# Redesigning a minibinder against Ribonuclease VapC

A lone arginine stands out on this site: a positive charge on a target helix, with greasy side chains close by. It belongs to Ribonuclease VapC from Candidatus Gottesmanbacteria, the target here. The binder is a 69-residue minibinder. All structures and binding outcomes on this page come out of computation; none has been measured.

Target sequence: MFVDTNIFVDFLRGRDDAVSFFESHQTAVKTSVIVELELIDGLKSKRDIAVLQKHLFGLFDITIIQINDEISAKAESIFKDYRHSHGISINDSLIAATAISIGEPLITHNKKHFSFIRGFQSVNPY

Starting binder sequence: MTEEEKEERSKLAIKLFRQANKEVTKEYREEHGLSEEENGEDLPGYTPQERGVLVLLKAAELSKKVLNQ

Folding the sequences together gives this model.
Amino acid sequence: MFVDTNIFVDFLRGRDDAVSFFESHQTAVKTSVIVELELIDGLKSKRDIAVLQKHLFGLFDITIIQINDEISAKAESIFKDYRHSHGISINDSLIAATAISIGEPLITHNKKHFSFIRGFQSVNPY
Amino acid sequence: MTEEEKEERSKLAIKLFRQANKEVTKEYREEHGLSEEENGEDLPGYTPQERGVLVLLKAAELSKKVLNQ
Repeated sequence: MFVDTNIFVDFLRGRDDAVSFFESHQTAVKTSVIVELELIDGLKSKRDIAVLQKHLFGLFDITIIQINDEISAKAESIFKDYRHSHGISINDSLIAATAISIGEPLITHNKKHFSFIRGFQSVNPY
Repeated sequence: MTEEEKEERSKLAIKLFRQANKEVTKEYREEHGLSEEENGEDLPGYTPQERGVLVLLKAAELSKKVLNQ
């Protein structure tokens, strides 16, 4: 399961359907390094980064997929194709490119942010 | 680590985060003089991400209490 930022936020704030999602997929969760950085951006201190890594990513054994040359090239292509027509962000281009590269659908609350991308599937788990 | 051990850790983590949510909500209501009625709604004045950070930090605190031996 390749999971977007808003699913982690929903889990942390205790939304029942997000909690149920994590209960049913305990050992198969993957995410982008971009998602990790988006979560870090909301933290108040460097010390809290270790808390995030240990108590969310570590406890759920979450795999963080790094950006490589293939992902970078796909993100560039996606951004060029959809930036001016659909307003895709740099971060969303990188997240979508990662999902394509690993051959998994993106699990997200915001399907409309990604639904226009060809060769790619996004799923709202709720 | 085996699949069974990973599942047990995840179940513990779910319980931990559920308790953290309850405590963050309770502390917010006490600070603002709010009742504990069935109104389990959001915490006014916090974005979802801000609430998520509070819950994350509470879960870490509770983890130390549970595992502090």

That arginine is the target's R13. In the starting model, the binder's D42 forms a salt bridge with it. Binder helix 1 runs along the target's F11, L12, L59 and F60, with I14 and F17 as its main greasy contacts. Binder helix 2 covers L43, D48, V51, L52 and H55 through V53, L56, L57 and A60. Each step below mutates the current lead, which at first is this starting design.

## 1. R18Q + L56A

Entry for R18Q + L56A: relative to the current lead, predicted binding deteriorates. On helix 1, the binder's R18 forms a salt bridge with the target's E23; Q18 has no charge to replace it and only grazes D16 and V19. On helix 2, the binder's L56 packs against V51 and L52, while the smaller A56 reaches only H55. Both losses plausibly contribute, but the step cannot separate them. The lead stays as it was.

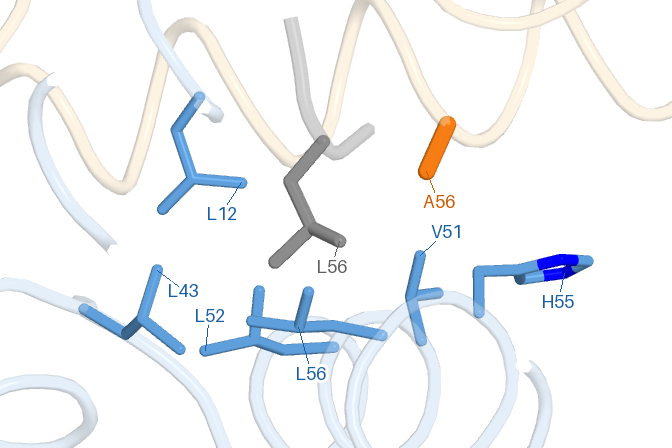
Close-up of L56A, with the old side chain in gray, the new one in orange and target residues including V51, L52 and H55 in blue. Throughout, dashed lines are the polar contacts of just the one model drawn; some don't hold up in repeat predictions, and the text doesn't count them.

## 2. R9N + P48W

As for R9N + P48W, the binder is predicted to end up binding about as well as before. The binder's R9, on helix 1, hydrogen-bonds to the backbone of the target's L59 and lies against it; N9 makes no lasting contact. At the start of helix 2, P48 only grazes V9 and R13, whereas W48 covers V9, L12, R13 and L39. The broad aromatic ring may offset what is lost at position 9. Neither mutation is carried forward.

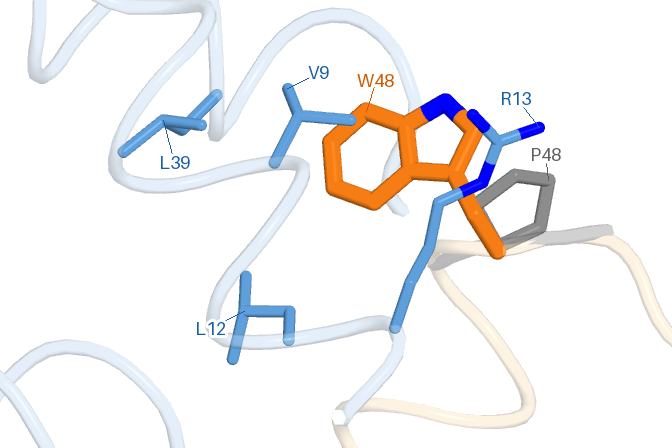
Close-up of P48W, the old binder laid onto the new pose, with the target's V9, L12, R13 and L39.

## 3. S10K + S63E

The predicted effect of S10K + S63E on binding is favorable. On helix 1, the binder's S10 hydrogen-bonds to the backbone of the target's Q26 and touches F60; K10 gives that up and only skims L59. On helix 2, S63 brushes H55, and E63 touches nothing. Elsewhere, K6 loses its salt bridge with D61, while F17 gains contact with V19. These contacts do not explain the gain, and the pair cannot be split. Both mutations enter the current lead.

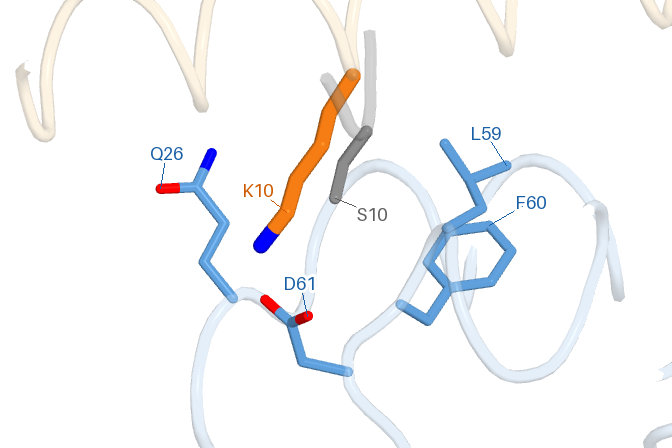
Close-up of S10K, with the target's Q26, L59, F60 and D61.

## 4. F17Y + Q49E

Honestly, the F17Y + Q49E mutant looks like a step backward in the model. On helix 1, Y17 keeps F11, gains L12 and F60, and hydrogen-bonds to the backbone of the target's H55. On helix 2, the binder's Q49 holds the backbone of E38 and L39 and packs against L39, G42 and L43; E49 touches only V9. The binder also settles into a different position. Losing the polar and packing contacts of Q49 may outweigh what Y17 gains, though the mutations are not tested apart. The lead is unchanged.

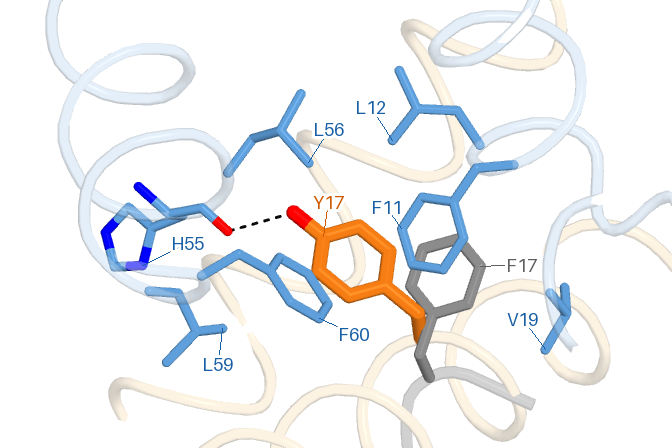
Close-up of F17Y, with target residues including F11, L12, H55 and F60.

## 5. Q49V + G52Y

Q49V + G52Y, predicted binding outlook: likely strongly negative. Both positions are on binder helix 2. V49 cannot make the side-chain hydrogen bonds that Q49 makes to the backbone of the target's E38 and L39, and it keeps only G42 as a packing partner. G52 barely meets L12, while Y52 spreads over V9, L12 and L39 and hydrogen-bonds to L39's backbone. The binder shifts as well. A bulky tyrosine in place of a glycine may force that move, but the two effects remain tangled. The lead holds.

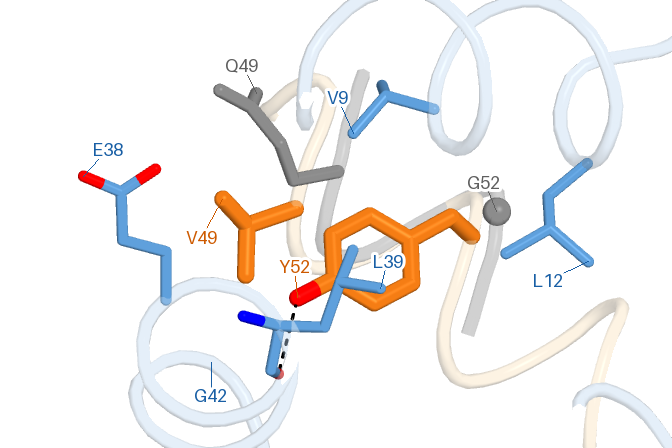
Close-up of Q49V + G52Y, the old binder laid onto the new pose, with the target's V9, L12, E38, L39 and G42.

## 6. K10H + L56S

The K10H + L56S variant is built from the current lead. Toward the target, it is predicted to be the weaker binder. On helix 1, the binder's K10 only skims L59, while H10 hydrogen-bonds to the backbone of the target's F22. On helix 2, L56 packs against H55; the small, polar S56 only brushes V51, H55 and the target's own L56. Less greasy contact at position 56 may account for the drop, although K10H changes at the same time. Neither mutation is kept.

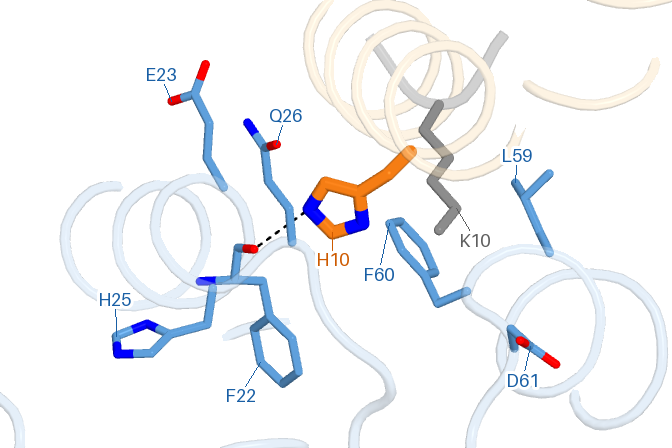
Close-up of K10H, with target residues including F22, E23, H25 and L59.

## 7. P48D

Entry for P48D: relative to the current lead, predicted binding deteriorates. This single mutation sits at the start of binder helix 2, where P48 packs against the target's V9 and R13. D48 keeps R13 and adds a salt bridge to it, but loses V9 and places its negative charge near the target's D10. The pose moves, and helix 1 loses contacts with Q26 and V19. Repulsion from D10 may cancel the benefit of pairing with R13. P48 stays in the lead.

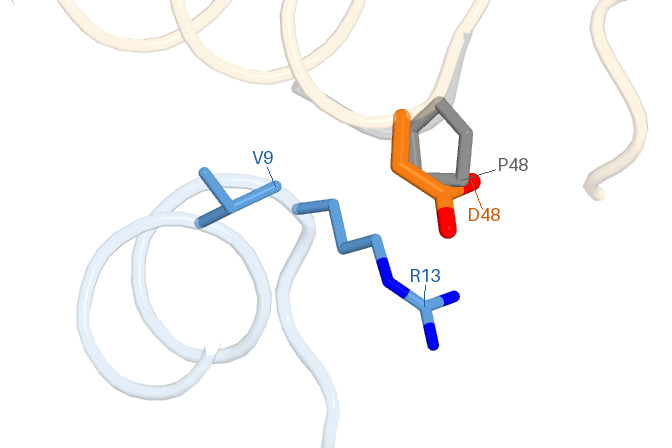
Close-up of P48D, the old binder laid onto the new pose, with the target's V9 and R13.

## 8. V53I + L57M

As for V53I + L57M, the binder is predicted to end up binding about as well as before. Both residues face the target from helix 2. The binder's V53 lies on D48 and V51; I53 keeps those and adds L43 and L52. L57 packs against V51, and M57 adds R47. All four side chains are greasy and similar in size, which probably explains why so little changes. The lead keeps V53 and L57.

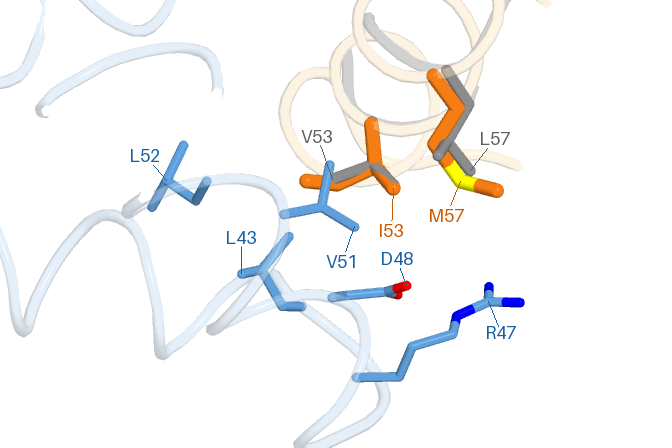
Close-up of V53I + L57M, with the target's L43, R47, D48, V51 and L52.

## 9. E7D + I14E

The predicted effect of E7D + I14E on binding is detrimental. Both positions are on helix 1. The binder's E7 hydrogen-bonds to Q26, and the shorter D7 loses contact altogether. I14 packs against V19, E23 and F60; E14 retains only E23, which carries the same negative charge. Charge repulsion and lost greasy packing at position 14 are a likely cause, but E7D may add to the damage. The lead does not change.

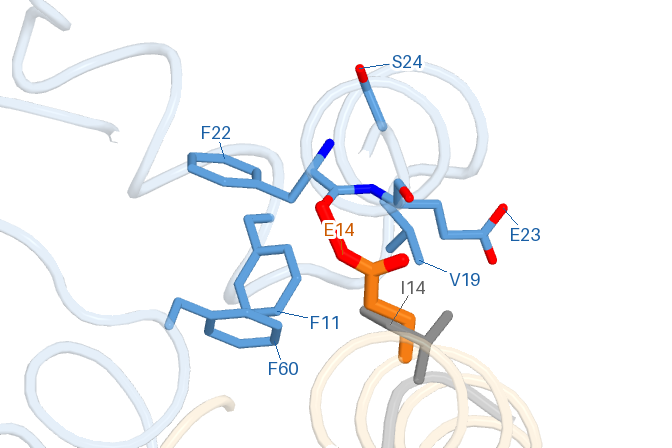
Close-up of I14E, with target residues including F11, V19, E23 and F60.

## 10. T47Y + Q49P

Honestly, the T47Y + Q49P mutant looks like a step backward in the model. T47 lies in the loop before helix 2 and hydrogen-bonds to the backbone of the target's G42; Y47 packs against R13 instead. On helix 2, Q49 gives way to P49, which keeps only G42 and loses the hydrogen bonds to the backbone of E38 and L39. The binder's L56 gains L12, V51 and L52, yet the prediction still falls. Lost polar contacts are a reasonable explanation, shared between two positions. The lead remains in place.

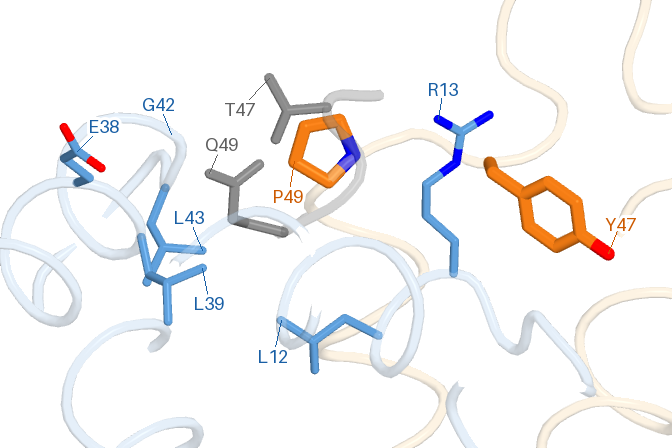
Close-up of T47Y + Q49P, with target residues including R13, E38, L39 and G42.

## 11. E7R + I14R

E7R + I14R, predicted binding outlook: likely negative. On helix 1, R7 only grazes the target's Q26, where E7 hydrogen-bonds and packs. R14 stays against E23 and F60 but loses V19. An arginine near E23 has favorable charge, so charge alone does not explain the result; the cost of placing a charged side chain among greasy neighbors may matter more. E7R could also contribute. Both original residues remain.

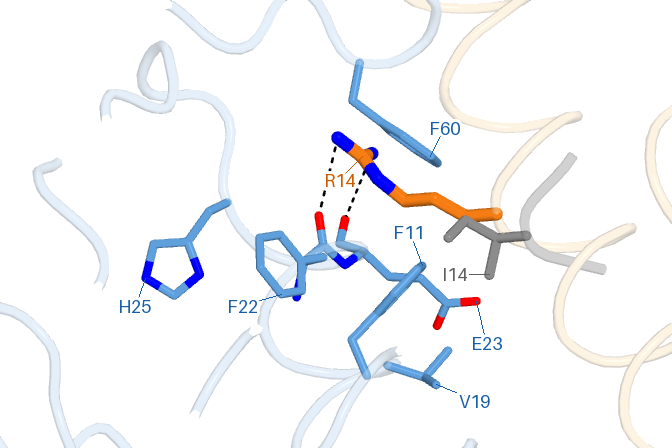
Close-up of I14R, with target residues including V19, E23 and F60.

## 12. K15R + L56A

The K15R + L56A variant is built from the current lead. Toward the target, it is predicted to be much the weaker binder. The binder's residue 15, on helix 1, has no lasting target contact as either lysine or arginine, and its charge is unchanged. On helix 2, both L56 and A56 pack against H55. The smaller alanine probably fills less space there, but the listed contacts do not show why the fall is so large. The lead is untouched.

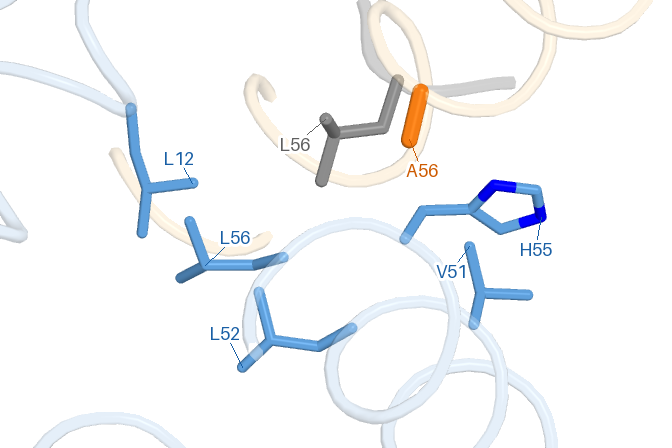
Close-up of L56A, with target residues including L12, V51, L52 and H55.

## 13. V53Y

Entry for V53Y: relative to the current lead, predicted binding deteriorates sharply. On helix 2, the binder's V53 packs against D48 and V51. Y53 loses V51 but gains G42, L43 and K44, along with a hydrogen bond to D48. Despite the longer list of contacts, the larger and more polar side chain seems a poor fit here. T47 also loses its hydrogen bond to G42's backbone. V53 stays.

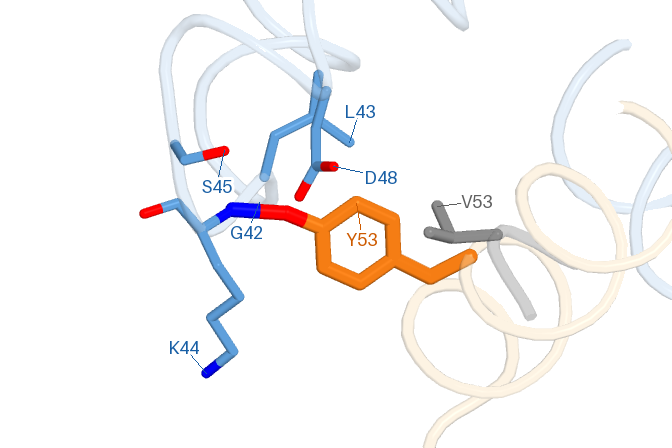
Close-up of V53Y, the old binder laid onto the new pose, with the target's G42, L43, K44, S45 and D48.

## 14. N21Y + L56Q

As for N21Y + L56Q, the binder is predicted to end up binding much worse. On helix 1, the binder's N21 barely meets R13 and G14, while Y21 packs against both and hydrogen-bonds to R13's backbone. On helix 2, Q56 still lies on H55, as L56 does. R51, meanwhile, loses its contacts with R13. Putting a polar side chain in place of a greasy one at position 56 may be costly, but N21Y cannot be cleared. The lead carries on unchanged.

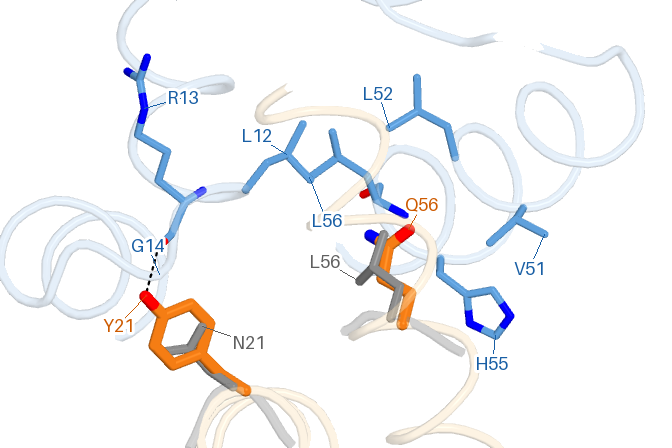
Close-up of N21Y + L56Q, with target residues including R13, G14, V51 and H55.

## 15. E50H

The predicted effect of E50H on binding is favorable. Position 50 is on helix 2, and both E50 and H50 pack against the target's K44. Around it, the binder's E41 gains a salt bridge with R13 and the backbone of G45 hydrogen-bonds to K44, while E7 loses Q26 and R51 loses R13. The new salt bridge may help, though the direct contact at position 50 explains little. E50H joins the current lead.

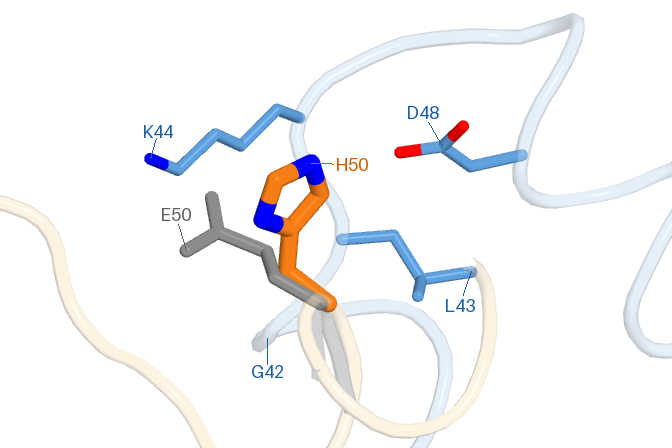
Close-up of E50H, with the target's G42, L43, K44 and D48.

## 16. P48L + A60N

Honestly, the P48L + A60N mutant looks like a step backward in the model. Both positions are on helix 2. L48 packs against the target's V9 and R13 just as P48 does, and N60 packs against H55, which A60 only brushes. The losses lie elsewhere: R18's salt bridge with D16, T47's contact with G42 and Q49's hydrogen bond to E38's backbone. Those losses may explain the drop, but not which mutation causes it. The lead stays put.

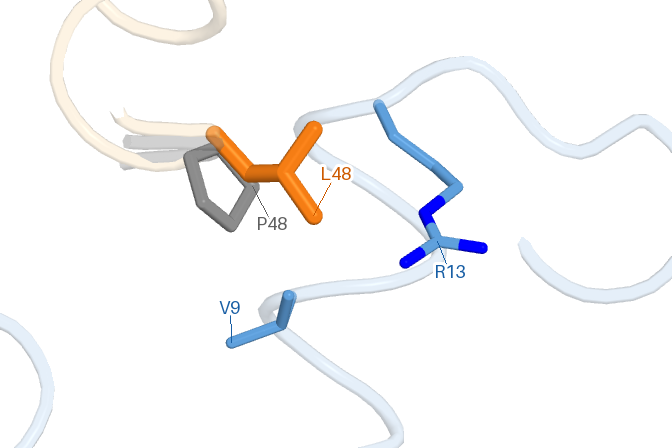
Close-up of P48L, with the target's V9 and R13.

## 17. N21D + K58R

N21D + K58R, predicted binding outlook: likely positive. On helix 1, the binder's N21 barely meets R13 and G14, while D21 packs against R13 and forms a salt bridge with it. On helix 2, residue 58 has no lasting contact before or after, and its positive charge is kept. The pose shifts, bringing I14 onto F11 and F17 onto L12. Opposite charges at D21 and R13 are the likeliest reason, although K58R is not isolated. Both mutations enter the current lead.

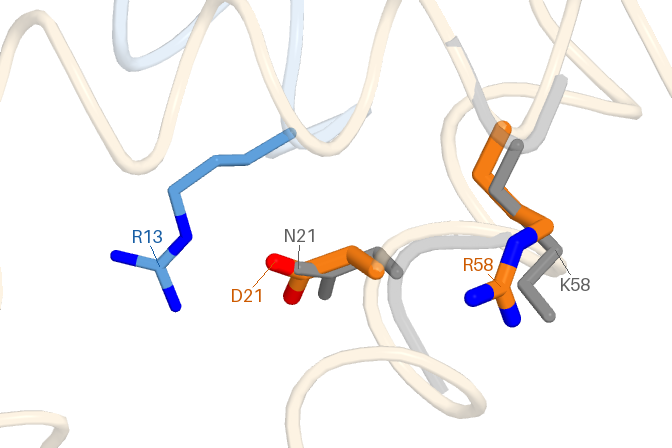
Close-up of N21D + K58R, the old binder laid onto the new pose, with the target's R13.

## 18. K65E

The K65E variant is built from the current lead. Toward the target, it is predicted to be neither stronger nor weaker. Position 65 lies near the end of binder helix 2, and neither lysine nor glutamate makes a lasting target contact there. Even reversing the charge matters little, probably because the residue sits away from the interface. K65 is retained.

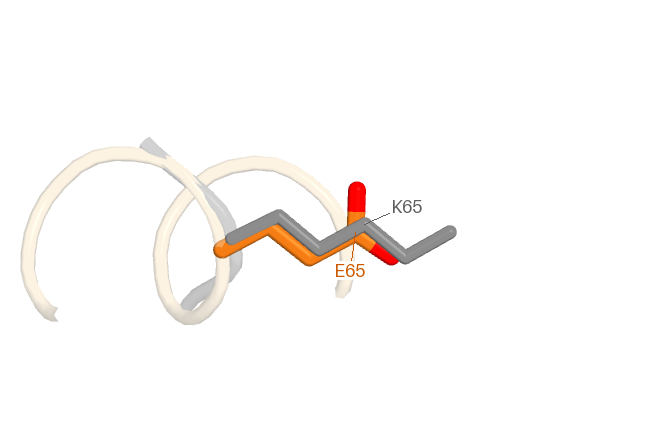
Close-up of K65E, where no target residue is close enough to be drawn.

## The overall best

The best design is the lead from step 17, which carries S10K, N21D, E50H, K58R and S63E. It is predicted to bind far better than the starting design.

Final binder sequence: MTEEEKEERKKLAIKLFRQADKEVTKEYREEHGLSEEENGEDLPGYTPQHRGVLVLLRAAELEKKVLNQ

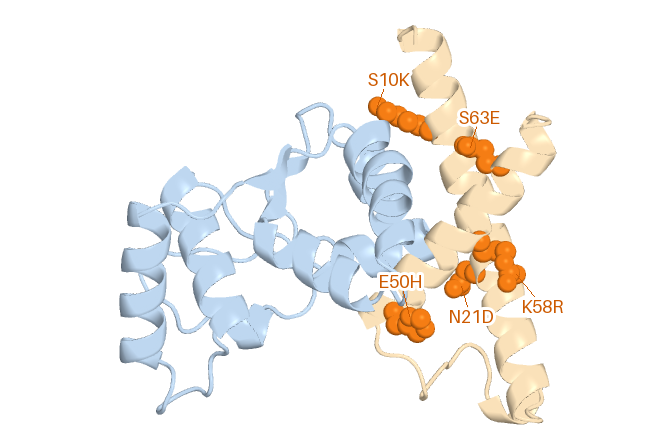
The whole final complex, with the target in pale blue, the binder in pale orange and the side chains that differ from the start as orange spheres.

## What this target wants from a binder

The predictions favor a greasy core flanked by well-placed charges. On helix 1, I14 and F17 cover F11, L12 and F60, with I14 also reaching V19. Both tested charges at position 14 score worse, though always alongside a change at E7. On helix 2, L56 meets L12, L52 and H55; alanine, serine and glutamine all do worse there, each with a partner mutation. V53 and L57 tolerate similar greasy side chains together, while tyrosine at 53 is strongly disfavored on its own.

The target's R13 calls for negative charge from the right place. D21 and E41 both pair with it in the final model, yet D48 does worse, perhaps because D10 is near. At the other end of helix 1, K6 and K10 both form salt bridges with D61 in the final model, and R18 pairs with D16.

Q49 is best left alone: glutamate, valine and proline all accompany weaker predictions, though never as single mutations. H50 is favored beside K44, for reasons the contacts only partly show. The main things to avoid are charge in the greasy core, bulk at position 53 and a shortened or polar side chain at position 56. More contacts alone do not promise stronger predicted binding.